Side chain replacements in a minibinder against the SRCR domain of human lysyl oxidase homolog 4

The target is an SRCR domain of human lysyl oxidase homolog 4: VRLRSGAQVGEGRVEVLMNRQWGTVCDHRWNLISASVVCRQLGFGSAREALFGARLGQGLGPIHLSEVRCRGYERTLSDCPALEGSQNGCQHENDAAVRCN

The starting binder has 77 residues: MSRAELRVQHIMEPVEEWASQAEAATDPIQRRKLARSIRAGLEAARYQLRTKKISPRLRRKFAGHIREGTRRLKAVA

The predicted pose of the binder on its target:
Amino acid sequence: VRLRSGAQVGEGRVEVLMNRQWGTVCDHRWNLISASVVCRQLGFGSAREALFGARLGQGLGPIHLSEVRCRGYERTLSDCPALEGSQNGCQHENDAAVRCN
Amino acid sequence: MSRAELRVQHIMEPVEEWASQAEAATDPIQRRKLARSIRAGLEAARYQLRTKKISPRLRRKFAGHIREGTRRLKAVA
């Protein structure tokens, strides 16, 4: 996982590497529990904000994950229940982002 | 439904689920994260209703759901 287009370290659009391509995460069901998994995976502790609607910019790659439903204990974002690919009309205007603590 | 109407539905479905989870949560840290997520979702849904074309019937339905979500948030926050 990586954070892109943030104003500072610890914030950015969430991107995941799948099928040798960096891609984005759909903001449907995106919340602080799932955002905190990303922040912990990257070593930033918990999330301060879960961001929606491509607030930190739209990505260009595929949309890799939709309906991410982290329970909070996962070590990586890819361990969370999720649907693969773009689902339910999701587009890059719906790219999920975080601000870590 | 229009694209805007689908967006409100996609915002509100998880909000209702998060409210149920927060009401049942025993971990106050998890409950707080859920409550903040519910608040953000309700704000996003209200924004859609203020700024997008939504049919009068669905507007009334979504407004009711937002009102109920707000009540549930106050009970767990």
């Amino acid at each position: 996982v990586r954070l892109r287009s943030g104003a500072q370290v610890g914030e950015g659009r969430v991107e995941v590497l799948m099928n040798r391509q960096w891609g984005t995460v759909c903001d449907h069901r995106w919340n602080l529990i799932s955002a905190s998994v990303v922040c912990r995976q990257l070593g930033f502790g918990s999330a301060r904000e879960a961001l929606f609607g491509a607030r930190l910019g739209q990505g260009l790659g595929p949309i890799h994950l939709s309906e991410v439903r982290c329970r909070g204990y996962e070590r990586t974002l890819s361990d969370c229940p999720a649907l693969e690919g773009s689902q339910n009309g999701c587009q890059h205007e719906n790219d999920a982002a975080v601000r870590c603590n | 439904m229009s694209r805007a109407e689908l967006r409100v539905q996609h915002i509100m479905e998880p909000v209702e689920e998060w409210a149920s989870q927060a009401e049942a949560a025993t971990d106050p840290i998890q409950r707080r994260k859920l409550a903040r997520s519910i608040r953000a979702g309700l704000e996003a849904a209200r924004y859609q209703l203020r700024t997008k074309k939504i049919s009068p019937r669905l507007r009334r339905k979504f407004a009711g759901h937002i009102r109920e979500g707000t009540r549930r948030l106050k009970a767990v926050a």

The site consists mostly of loops beside a helix. Binder helix 1 runs along the target loop from D27 to N31 and forms salt bridges with target D27, R29, R69 and E93. Binder helix 2 covers the hydrophobic L32 and I33 on the target helix. All structures and effects described here are computed, and none has been confirmed by experiment. Each mutant is made from the best design so far, called the parent, and is compared with it.

Here W to T at binder position 18 is examined, and predicted binding is diminished by it. In the parent, this helix 1 tryptophan lies against target R29, W30 and N31. With threonine, the model cannot place the binder reliably. A small, branched side chain probably covers too little of the loop to stand in for a broad ring.

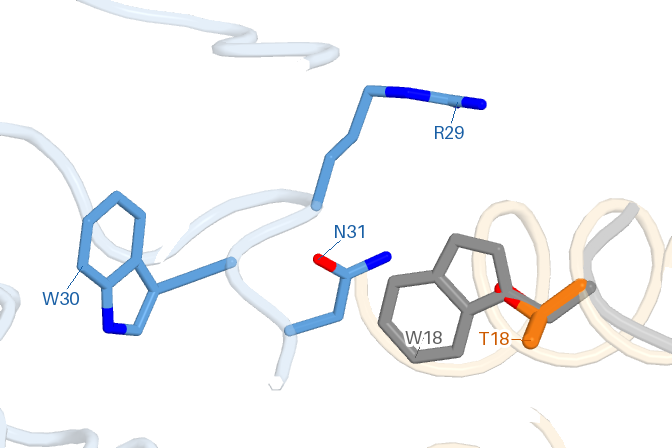
W to T at position 18, laid onto the parent's pose, with the old side chain in gray, the new one in orange and target R29, W30 and N31 in blue. Dashes in these pictures mark polar contacts in a single prediction; the text follows the consensus of the predictions, so the two can differ.

The model estimates that K to M at position 33 greatly boosts binding. Both side chains reach from helix 2 to target L32 and I33, but methionine meets these hydrophobic residues without bringing a charge along, which may explain the gain. Elsewhere, binder E13 gains a salt bridge with target R29, while binder R3, H10 and Q30 lose contacts with target Q91, N88 and I33, respectively. This mutant becomes the parent.

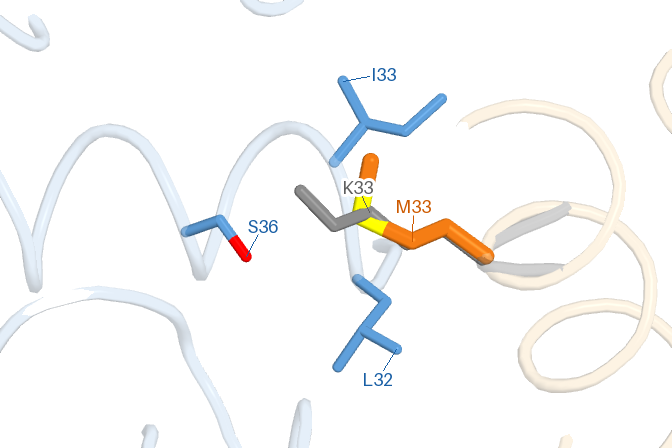
K to M at position 33, with target L32, I33 and S36.

With M to T at position 33 on the binder, predicted binding is sharply down against the parent. Methionine rests on target L32 and I33, whereas the threonine mutant has no dependable bound structure. Threonine is likely too short and polar for this patch, and it is also less suited to a helix. M33 stays.

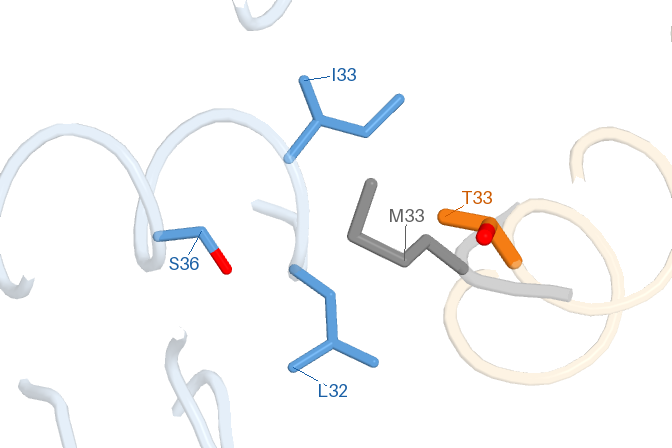
M to T at position 33, with target L32, I33 and S36.

The predicted change in binding for P to L at position 14 is a large decrease. The parent's proline, in helix 1, sits against target R29, and with leucine the binder's placement becomes uncertain. Leucine normally suits a helix better than proline does, so its bulk so near the target loop is the more plausible problem.

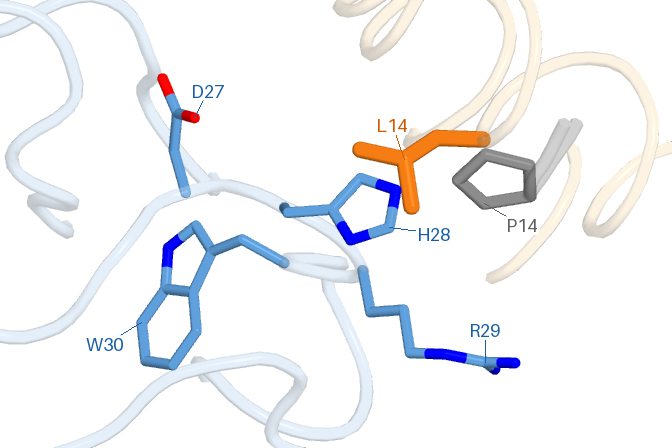
P to L at position 14, with target D27, H28, R29 and W30.

Here the replacement is W to N at position 18, and modelled binding is greatly diminished by it. No convincing complex emerges. Asparagine can form hydrogen bonds, but it presumably cannot supply the flat surface that tryptophan presents to target R29, W30 and N31.

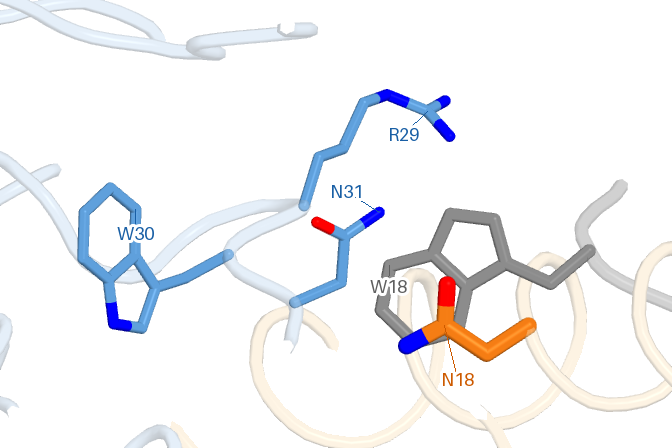
W to N at position 18, with target R29, W30 and N31.

By the model's estimate, S to K at position 37 severely weakens binding. This helix 2 serine nestles against target N31 and hydrogen bonds to the backbone of target L32. The lysine mutant cannot be positioned with confidence. A serine that reaches the target backbone implies a close approach, which probably leaves little room for a long, charged side chain.

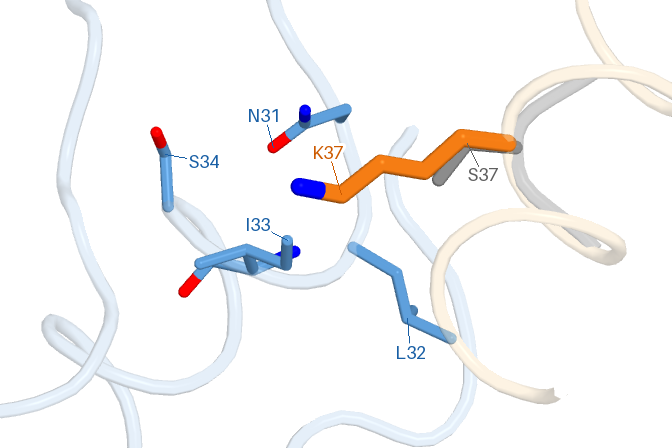
S to K at position 37, laid onto the parent's pose, with target N31, L32, I33 and S34.

With E to S at position 13 on the binder, predicted binding is down against the parent. The glutamate in helix 1 forms a salt bridge with target R29, which serine only grazes. The loss of both reach and negative charge is a reasonable explanation, and E13 is kept.

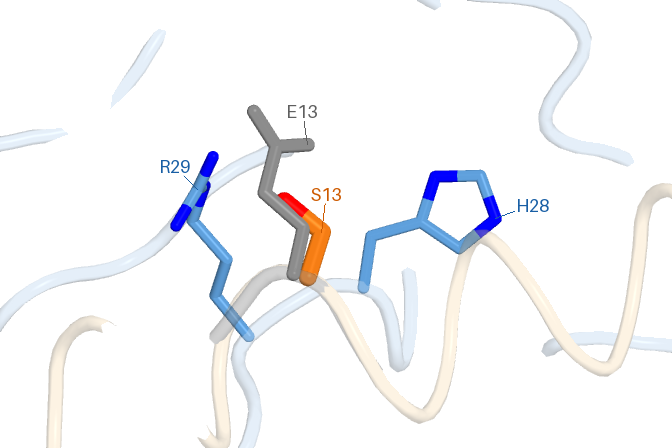
E to S at position 13, with target H28 and R29.

For R to M at position 36, the computed change in binding is a decrease. Methionine preserves this helix 2 position's contact with target L32 but loses the arginine's hydrogen bond to the backbone of target R48. Binder E13 also loses its salt bridge with target R29, while binder R3 regains a hydrogen bond to target Q91. Hydrophobic contact alone appears insufficient here, even though position 33 does well with methionine against the same leucine.

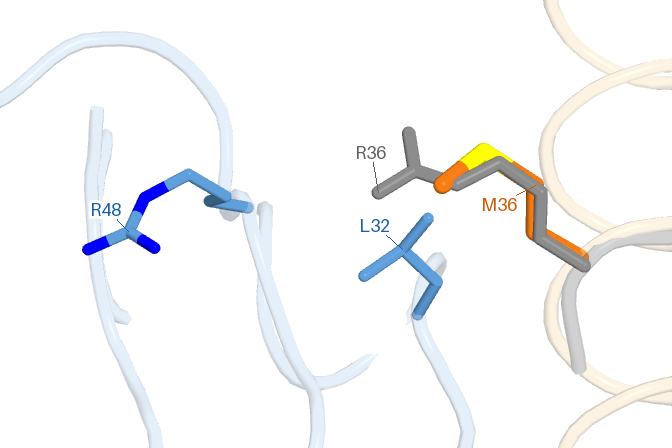
R to M at position 36, with target L32 and R48.

Here W to M at position 18 is examined, and predicted binding falls steeply. The tryptophan's contacts with target R29, W30 and N31 give way to a complex too uncertain to interpret. Since methionine is hydrophobic and fairly large, the result suggests that the shape and rigidity of a ring matter too.

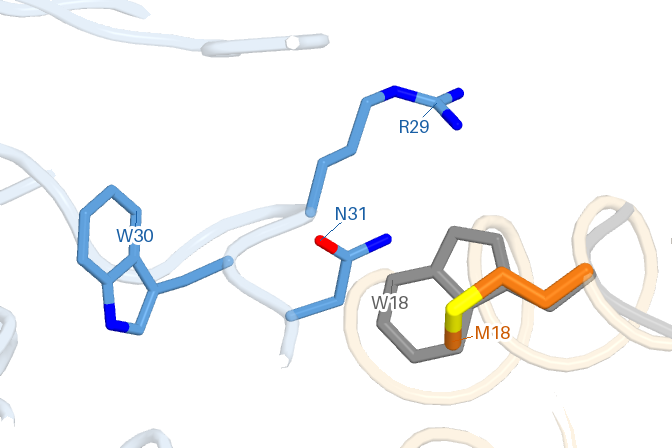
W to M at position 18, laid onto the parent's pose, with target R29, W30 and N31.

The model estimates that G to R at position 41 strongly boosts binding. Glycine at this helix 2 position makes no consistent contact. Arginine hydrogen bonds to the backbone of target D27 and W30 and leans on target F52, which binder A44 now touches as well. Arginine seems well matched to the spot, since its tip can donate hydrogen bonds to loop carbonyls while its long side chain lies against an aromatic ring. The new parent carries M33 and R41.

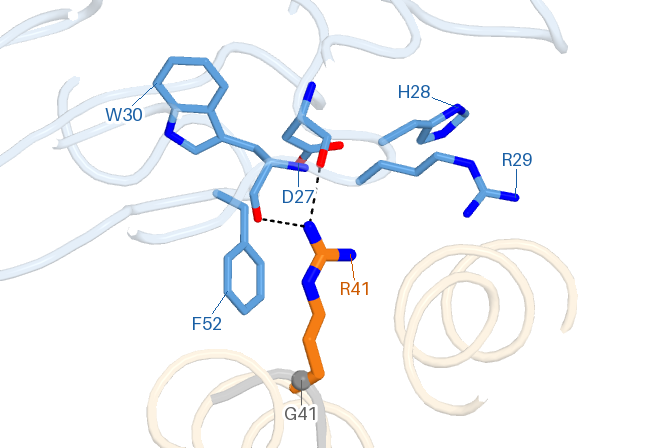
G to R at position 41, with target D27, H28, R29, W30 and F52.

With R to I at position 41 on the binder, expected binding is down against this parent. Isoleucine still touches target F52, but its side chain cannot hydrogen bond to the backbone of target D27 and W30. Binder H10 also loses its hydrogen bond to target H28, and binder W18 and A44 lose contact with target W30 and F52, respectively. This points to the arginine's polar tip as part of its benefit, and R41 stays.

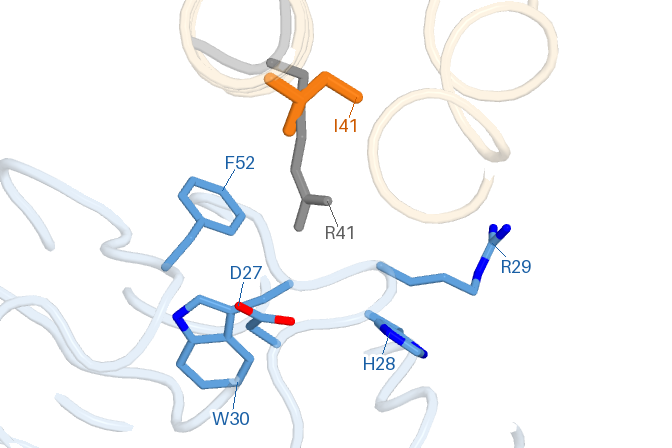
R to I at position 41, with target D27, H28, R29, W30 and F52.

The predicted change in binding for W to F at position 18 is essentially none. Phenylalanine stays against target R29 and N31 but no longer meets target W30, and binder H10 gains a hydrogen bond to target D27. Set beside threonine, asparagine and methionine, this suggests a preference for an aromatic ring, although those mutants lack R41, which might cushion the change here. The parent keeps W18.

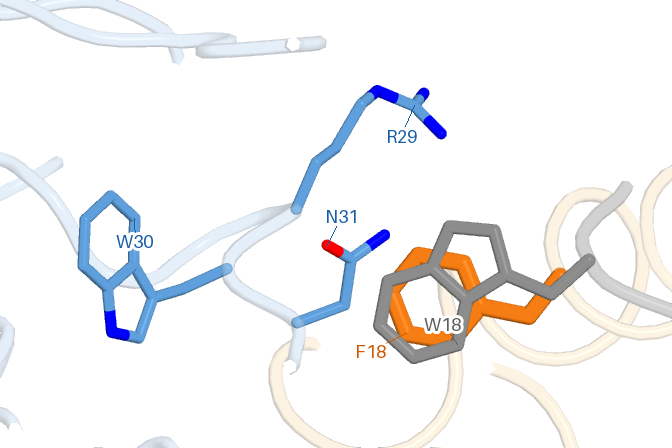
W to F at position 18, with target R29, W30 and N31.

Here the mutant has R to N at position 3, and modelled binding is about the same. The arginine near the start of helix 1 pairs with target E93, while asparagine finds no lasting partner. That salt bridge apparently adds little, as is common for ion pairs exposed to water. The parent is unchanged.

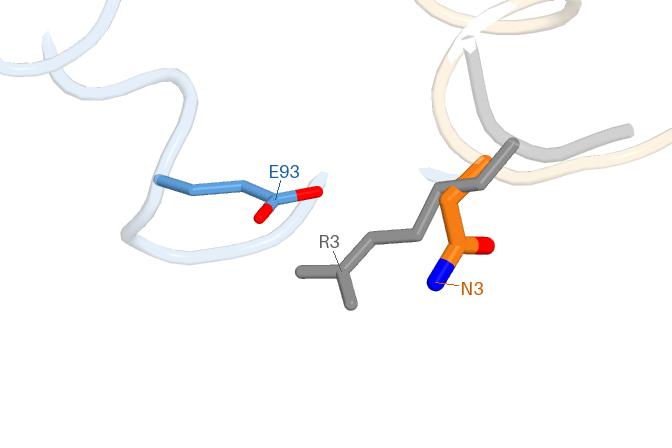
R to N at position 3, with target E93.

The model estimates that S to E at position 37 greatly diminishes binding. In place of the serine's close fit against target N31 and the L32 backbone, there is no trustworthy bound arrangement. Since glutamate and lysine both fare badly, size is a likelier cause than the sign of the charge.

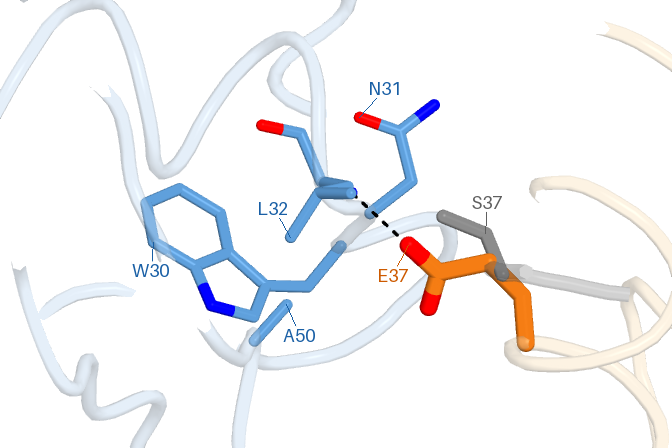
S to E at position 37, with target W30, N31, L32 and A50.

With S to M at position 37 on the binder, predicted binding is far below the parent's. Again the model cannot settle on how the proteins meet, so an uncharged side chain is no remedy. Lysine, glutamate and methionine all add bulk and remove the hydroxyl, so crowding cannot be separated from loss of the serine's hydrogen bond to target L32.

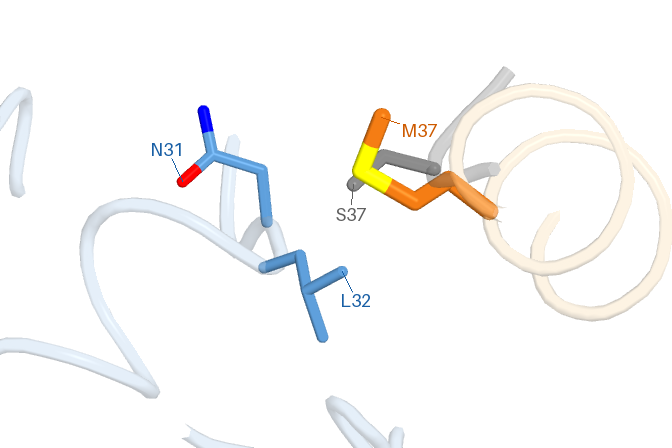
S to M at position 37, with target N31 and L32.

For R to G at position 3, the computed change in binding is negligible. The salt bridge with target E93 disappears, and glycine makes no stable contact in its place. This agrees with the asparagine mutant in suggesting a tolerant position. The replacement is not carried forward.

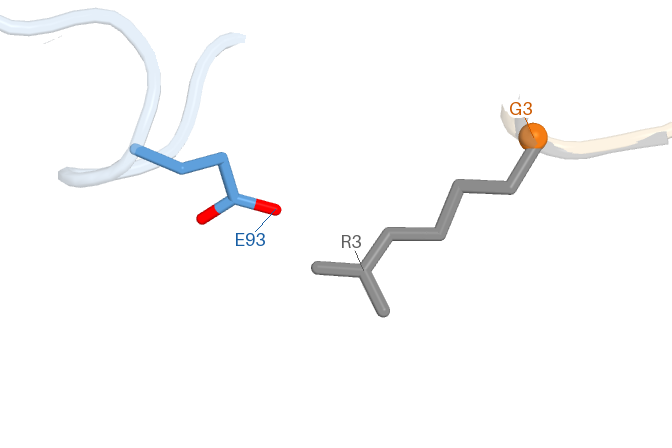
R to G at position 3, with target E93.

Here P to S at position 14 is examined, and predicted binding is enhanced by it. Where proline simply rests against target R29, serine hydrogen bonds to both its backbone and its side chain. Binder H10 also trades its hydrogen bond to target H28 for one to the backbone of target N88. Unlike leucine, serine probably fits the available space while adding polar contacts, and removing proline may also relax helix 1. S14 joins M33 and R41 in the parent.

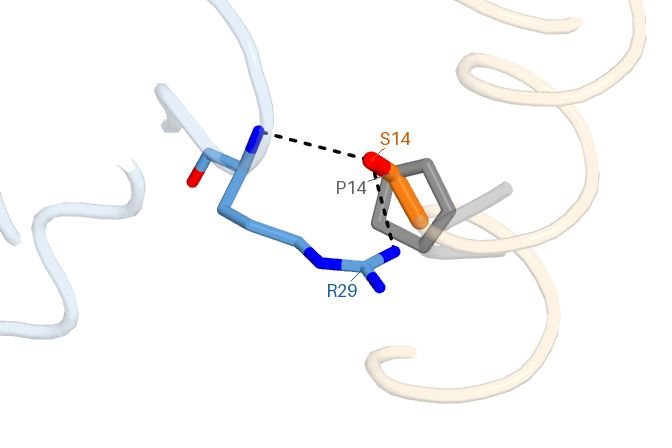
P to S at position 14, with target R29.

The model estimates that E to D at position 17 leaves binding about where it is. The shorter acid on helix 1 keeps the salt bridges with target R29 and R69 but gives up the glutamate's packing against R69. Binder H10 gains packing against target N88, while binder E13 loses its salt bridge and binder S14 a hydrogen bond, both with target R29. The contacts do not explain why these losses cost so little. The parent keeps E17.

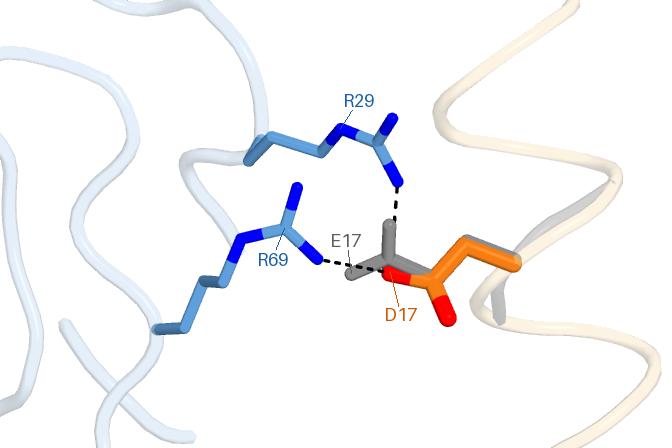
E to D at position 17, with target R29 and R69.

With R to S at position 7 on the binder, predicted binding is flat against the parent. This helix 1 arginine forms a salt bridge with target D27, and serine has no persistent contact. As at position 3, the ion pair looks dispensable, but removing it offers no advantage and R7 stays.

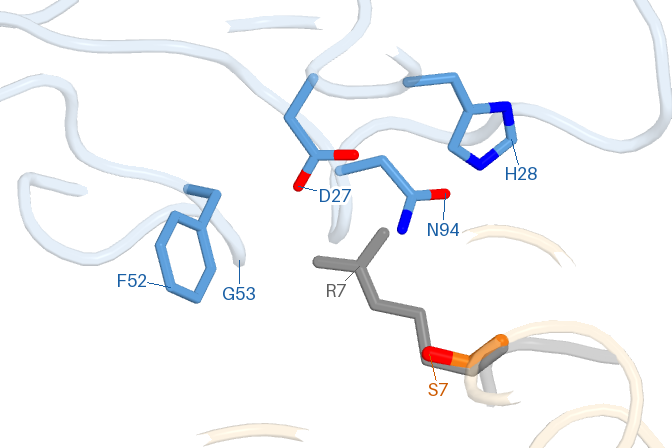
R to S at position 7, with target D27, H28, F52, G53 and N94.

The best design in the series combines K to M at position 33, G to R at position 41 and P to S at position 14. Its interface is modelled with confidence, and its predicted binding is far better than that of the starting binder.

Its sequence is: MSRAELRVQHIMESVEEWASQAEAATDPIQRRMLARSIRARLEAARYQLRTKKISPRLRRKFAGHIREGTRRLKAVA

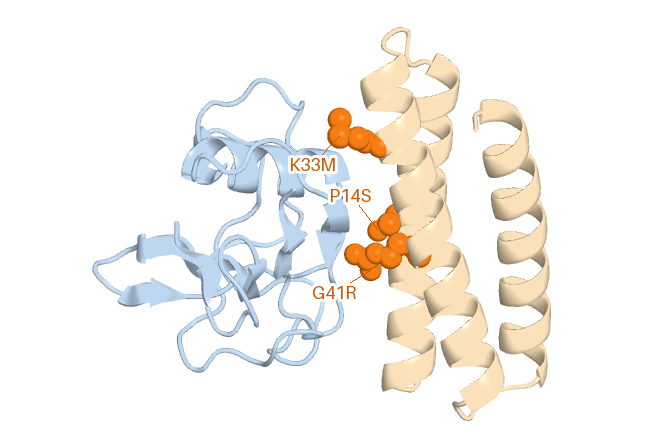
The whole final complex, with the target in pale blue, the binder in pale orange and the side chains that differ from the start as orange spheres.

Against this target, the predictions favor a binder that covers the hydrophobic L32, I33 and F52 and hydrogen bonds to the nearby target backbone. On binder helix 2, that means methionine at position 33 against target L32 and I33, and a small serine at position 37 for the close approach to target N31 and L32. It also means arginines at binder positions 36 and 41, the former reaching the backbone of target R48 and the latter that of target D27 and W30.

On binder helix 1, the favored residues gather around target R29: serine at position 14, an aromatic ring at position 18 and glutamate at position 13. Either acid serves at position 17, and the arginines at positions 3 and 7 can each be replaced with little predicted effect. The predictions argue against bulky side chains at binder positions 14 and 37, nonaromatic ones at 18, lysine or threonine at 33, and hydrophobic replacements that give up the hydrogen bonds to the target backbone from 36 and 41.